A binder for this site faced a problem of mixed chemistry. The target, a DUF7768 domain-containing protein from [Ochrobactrum] quorumnocens, presented an acidic helix, short strands, and loops in which tryptophans lay among charged residues. Covering such a surface means shielding nonpolar atoms from water without stranding the polar groups beside them. All structures and binding effects here were computed, not measured, and may be mistaken.

Target sequence: MDGYTILQERCNDNEQPLVIIETPYSGDVEANTAYARVGLLDSLRRGEAPIVSHLLHTQVLDNMRPDERSLGIKAGLAWYQAATKCVVYTDRGISGGTERGIDRAEQHGVAIECRWLEKNAWLAGENSEQH

Starting nanobody sequence: EVQLVESGGGLVQAGESLRLSCAASGSIKRILVMGWYRQPPGKQREGVAAIQLNGDTVYAESVKGRFAISKANAKNTVYLQMNSLRPEDTAVYYCKVLAGPRTYWGQGTQVTVSS

Numbering runs sequentially along each chain and follows no antibody scheme. At the start, the binder's CDR1 touched target C114 and W122, its CDR2 lay along target residues from C114 to L123, and its CDR3 reached target I94.

## Round 1: V33E

Binder V33, in CDR1, had rested against target W122 and was changed to glutamate. Against the target, the V33E variant was predicted to perform better than the start, and it became the running best.

E33 lay against target W116 and hydrogen-bonded to T90, W116 and W122, while binder K29 gained a salt bridge to target D103. Tryptophan is largely nonpolar, but its ring NH donates a hydrogen bond, as does threonine's hydroxyl. A carboxylate probably satisfied donors that valine could not.

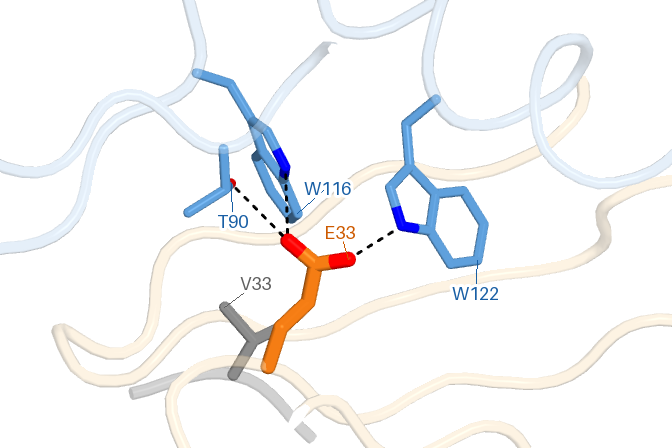
V33E near target T90, W116 and W122, with the old side chain gray, the new one orange and target residues blue. Dashes in these pictures mark polar contacts in a single prediction; the text follows the consensus of the predictions, so the two can differ.

## Round 2: L32I and E33L

Both changes fell in CDR1, where L32 had contacted target C114 and E33 had bonded to target T90 and the tryptophans. Per the model, the pair severely impaired recognition of the target and was discarded.

No reliable binding arrangement emerged. Leucine cannot accept glutamate's hydrogen bonds, which offered a likely explanation, but the altered branching at position 32 could also have contributed.

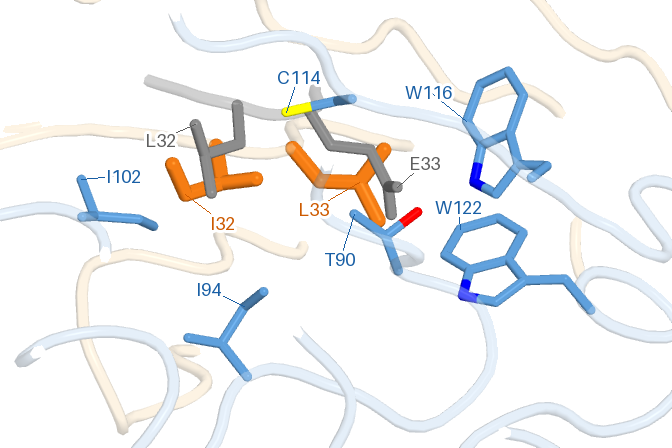
L32I and E33L with target T90, I94, I102, C114, W116 and W122.

## Round 3: R102G

Binder R102, in CDR3, had held no lasting contact with the target and was replaced by glycine. As far as predicted binding went, R102G was beneficial, and it was carried forward.

G102 only grazed target I94. Binder L32 gained contact with target I102, while binder P101 loosened from target E99. Removing a long side chain, or freeing the backbone, may have let the neighboring loops settle differently.

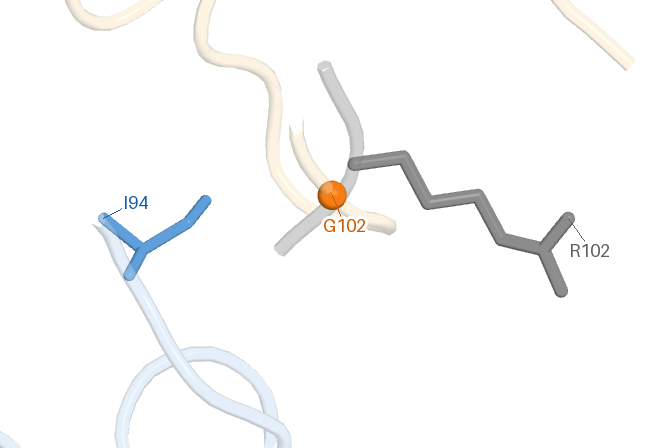
R102G beside target I94.

## Round 4: E33Y and G102A

Binder E33 had been hydrogen-bonded to target T90 and W116, and binder G102 had skimmed target I94. The variant with tyrosine and alanine at these positions was predicted to perform far worse than the running best and was dropped.

The model could not place it with any certainty. Tyrosine can form hydrogen bonds, but its bulky, neutral ring was probably a poor substitute for a carboxylate. Any separate cost of G102A remained unknown.

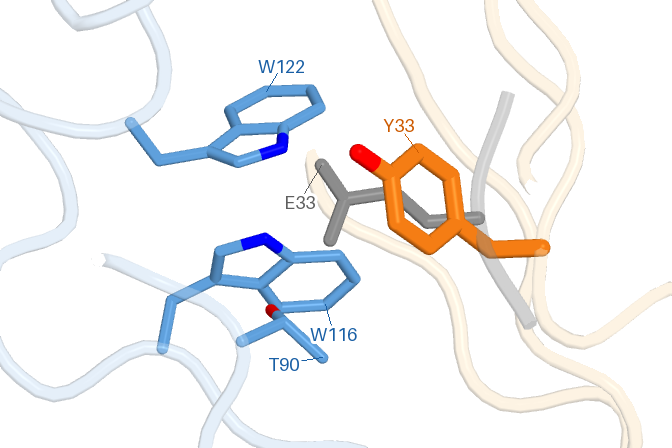
E33Y among target T90, W116 and W122.

## Round 5: L32H and L53I

Binder L32 had nestled among target I94, I102 and C114, and L53, in CDR2, had also touched C114. In the model, histidine and isoleucine together impaired recognition, so the running best stood.

H32 hydrogen-bonded to target E99 but no longer reached I102, and I53 had no stable partner. Binder R30 left target I112 and formed salt bridges with E99 and D103. The added polar contacts apparently failed to repay the lost nonpolar packing.

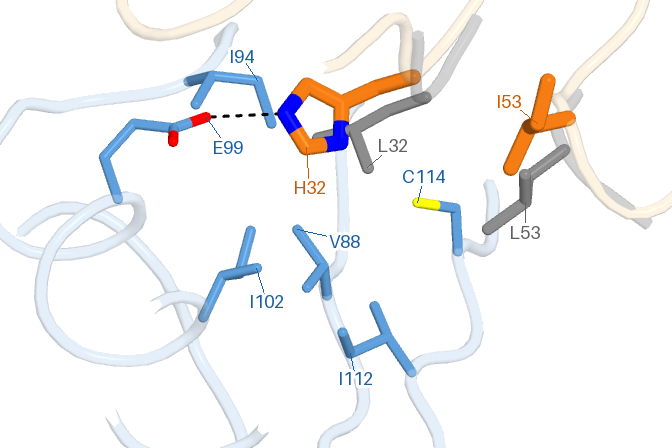
L32H and L53I with target V88, I94, E99, I102, I112 and C114.

## Round 6: T57G

Binder T57, in CDR2, had only brushed target W116 before being changed to glycine. For predicted binding, T57G was neutral, and it was not kept.

G57 made faint contact with target W116 and K119. The threonine side chain had evidently contributed little.

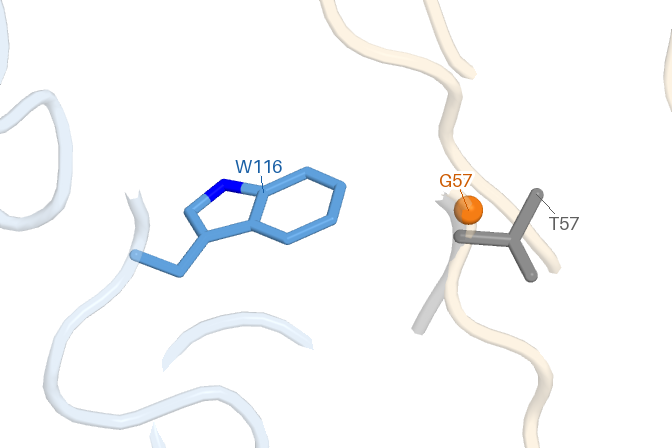
T57G beside target W116.

## Round 7: Q52N and V58K

In CDR2, Q52 had lain along target C114, R115 and W116, hydrogen-bonding to T90 and the R115 backbone. V58 had contacted target W116, K119 and W122. The Q52N/V58K variant was predicted to outperform the running best and replaced it.

The shorter N52 stayed against target C114 and W116 and bonded to the C114 backbone, as binder N54 now did too. K58 kept valine's partners and added a hydrogen bond to the backbone of target A121. Asparagine's amide plausibly suited the strand edge, while lysine offered both a hydrocarbon stem and a polar tip. Neither change could be credited alone.

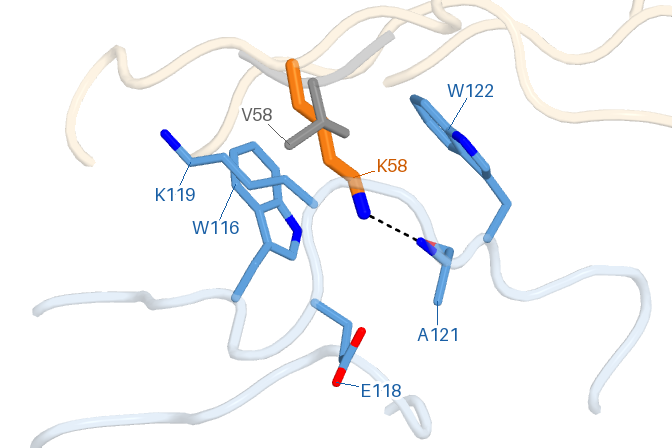
V58K with target W116, E118, K119, A121 and W122.

## Round 8: P101S

Binder P101, in CDR3, had made only glancing contact with target E99. Per the model, serine there left recognition intact, and the running best was unchanged.

S101 lightly touched target I94 and E99. Proline's rigid ring seemed unnecessary, and a small hydroxyl found no useful bond.

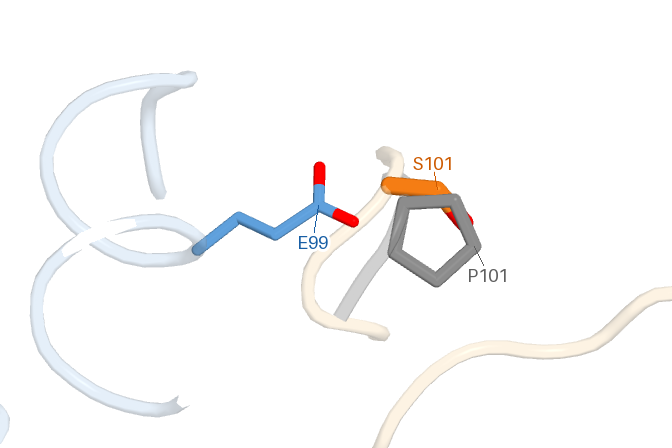
P101S near target E99.

## Round 9: N54D and P101S

Binder N54, in CDR2, had lain against target E113 and C114 and bonded to the C114 backbone, while P101 had grazed target E99. Changing them to aspartate and serine was neutral for predicted binding, and neither was adopted.

D54 kept the backbone bond but brought a negative charge close to target E113, and S101 remained marginal. Binder D56 gained a salt bridge to target K119, and binder T57 a backbone hydrogen bond to it. These gains may have offset the repulsion.

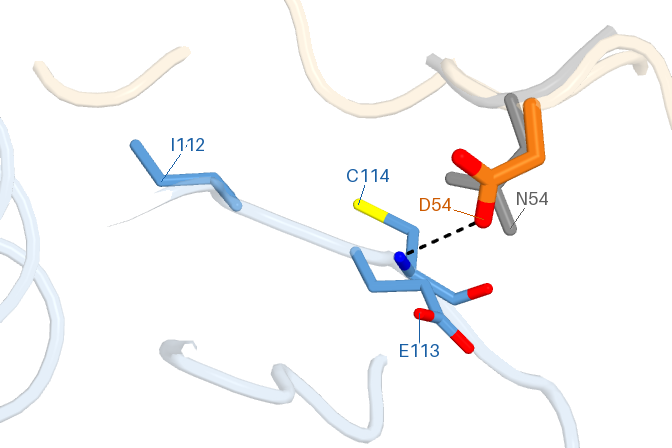
N54D beside target I112, E113 and C114.

## Round 10: N52P

Binder N52, which had contacted target C114 and W116 and bonded to the C114 backbone, became proline. Against the target, this variant was predicted to perform far worse than the running best, and it was rejected.

P52 still touched both residues, but its hydrogen bond was gone and the binder shifted. Binder E33 lost its bond to target T90, and N54 its bond to C114, although binder Y37 and G47 found new ones to the target backbone at W122 and L123. Proline lacks a hydrogen-bond donor and restricts the backbone, and either property could have unseated CDR2.

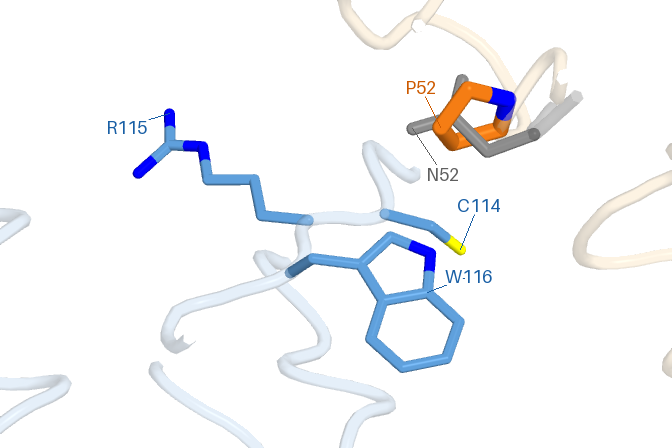
N52P with target C114, R115 and W116.

## Round 11: N52A and L98V

Binder N52 had gripped the target strand at C114, and L98, in CDR3, had covered target T90 and I94. According to the model, shortening them to alanine and valine badly impaired recognition, and both changes were abandoned.

No dependable complex was obtained. As with proline, position 52 had lost its side-chain amide, a plausible cause, but valine's shorter reach might also have mattered.

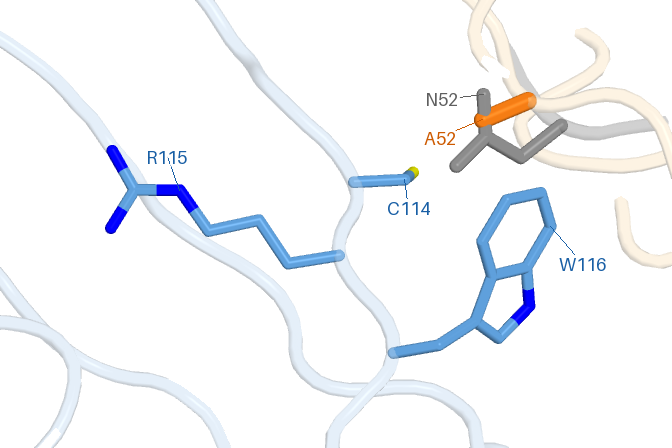
N52A with target C114, R115 and W116.

## Round 12: T57I

Binder T57, still at the fringe of target W116, was changed to isoleucine. In terms of predicted binding, T57I was neutral and was set aside.

I57 came no more firmly against the tryptophan. Binder D56 gained contact with target W116, while N52 lost its bond to target C114. Since glycine had also been tolerated, side-chain size at position 57 appeared to matter little.

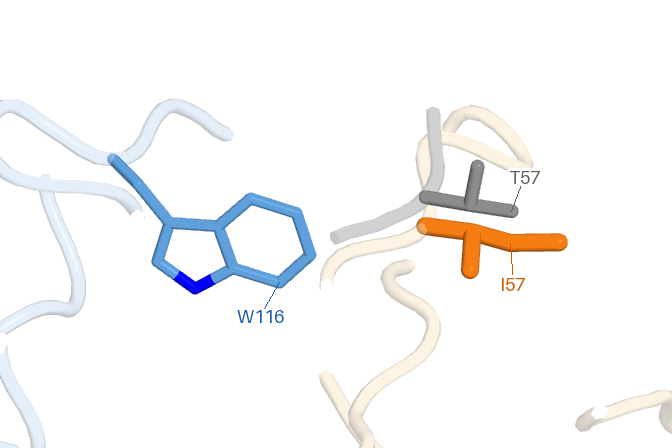
T57I beside target W116.

## Round 13: K96Y and A99M

In CDR3, K96 had just reached target L123, and A99 had just reached target I94. The K96Y/A99M variant was predicted to perform on par with the running best, which stayed in place.

Y96 found no persistent partner, and M99 still only brushed I94. Binder K29 switched its salt bridge from target D103 to E99, which binder P101 also contacted. The larger side chains apparently buried little extra surface.

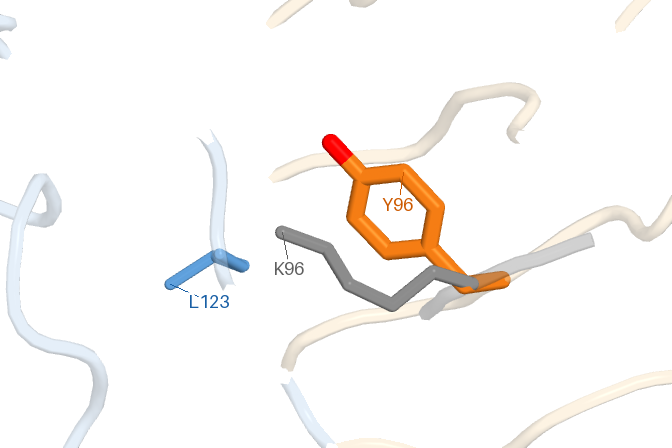
K96Y near target L123.

## Round 14: P101E

Binder P101, in slight contact with target E99, was changed to glutamate. Per the model, P101E enhanced recognition of the target, and it entered the running best.

E101 merely grazed target I94, E99 and H131, while binder K29 gained a salt bridge to E99. Serine had brought no benefit, so losing proline was probably not enough. The contacts of E101 itself did not explain the gain, which may have been indirect.

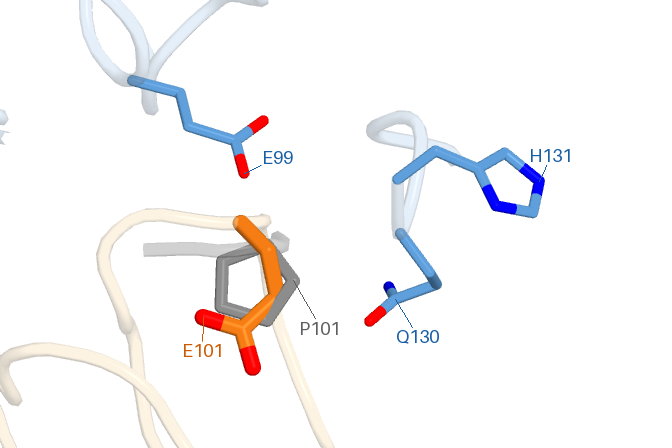
P101E with target E99, Q130 and H131.

## Round 15: K58I and K96H

Binder K58 had lain against target W116, K119 and W122 and bonded to the A121 backbone. Binder K96 had by now formed a salt bridge with target E126 and a hydrogen bond to the L123 backbone. For predicted binding, substituting isoleucine and histidine was detrimental, and both lysines were retained.

I58 preserved the packing without the hydrogen bond, and H96 held no regular contact. Framework residue Y37 left target L123 and A124, and new hydrogen bonds to target W122 and L123 did not make up the difference. Losing the long, amine-tipped side chains was the likely cost, though their shares could not be separated.

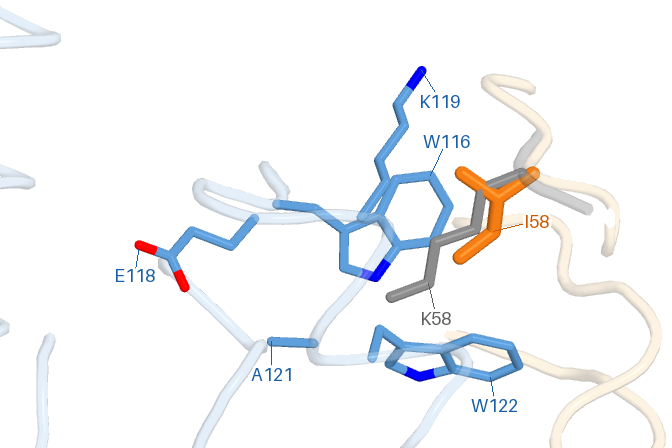
K58I with target W116, E118, K119, A121 and W122.

## Round 16: L53I

Binder L53 had rested on target I112 and C114. The L53I variant was predicted to perform about as well as the running best and was not taken up.

I53 contacted target E113 and C114 instead, and binder N54 lost its packing against C114. This tolerance cast suspicion on L32H in round 5, although the surrounding sequence had since changed.

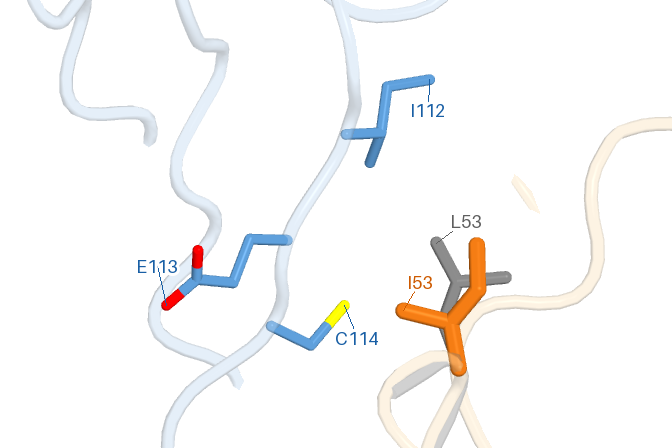
L53I beside target I112, E113 and C114.

## What the target asked of a binder

The best design overall came from round 14 and carried V33E, Q52N, V58K, P101E and R102G. It was predicted to bind far better than the start, with a confidently modelled interface.

Final sequence: EVQLVESGGGLVQAGESLRLSCAASGSIKRILEMGWYRQPPGKQREGVAAINLNGDTKYAESVKGRFAISKANAKNTVYLQMNSLRPEDTAVYYCKVLAGEGTYWGQGTQVTVSS

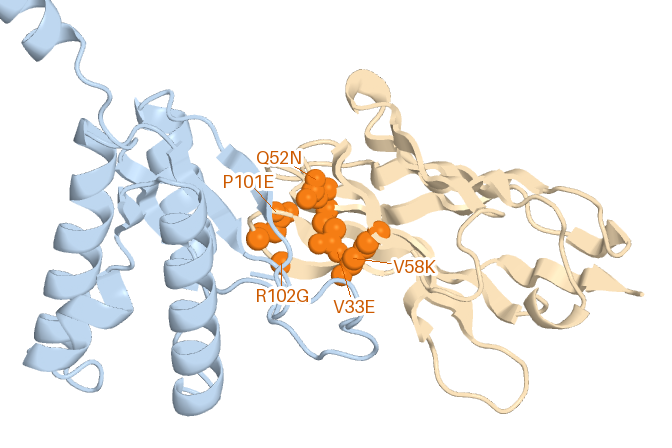
The final complex, with the target pale blue, the binder pale orange and side chains that differ from the start as orange spheres.

The predictions favored polar anchors set within nonpolar packing. The clearest were glutamate at binder position 33, accepting hydrogen bonds from target T90 and W116, and an amide at 52, reaching the target strand's backbone. Asparagine there was favored together with lysine at 58, which lay across the tryptophans and bonded to target A121.

Around these anchors, binder L32, L53 and L98 covered the patch formed by target I94, I102, I112 and C114, while binder A50 and Y37 met target W122. Binder K29 and R30 paired with the acidic helix, and K96 with target E126, though no round isolated the value of these salt bridges. In CDR3, the model preferred glutamate at 101 and glycine at 102 despite their slight contacts, whereas position 57 was permissive.

The predictions argued against proline at 52 and, less directly, against variants that removed the carboxylate at 33, put alanine at 52 or histidine at 32, or replaced the lysines at 58 and 96 together. Added bulk at the edge of the interface brought no predicted gain.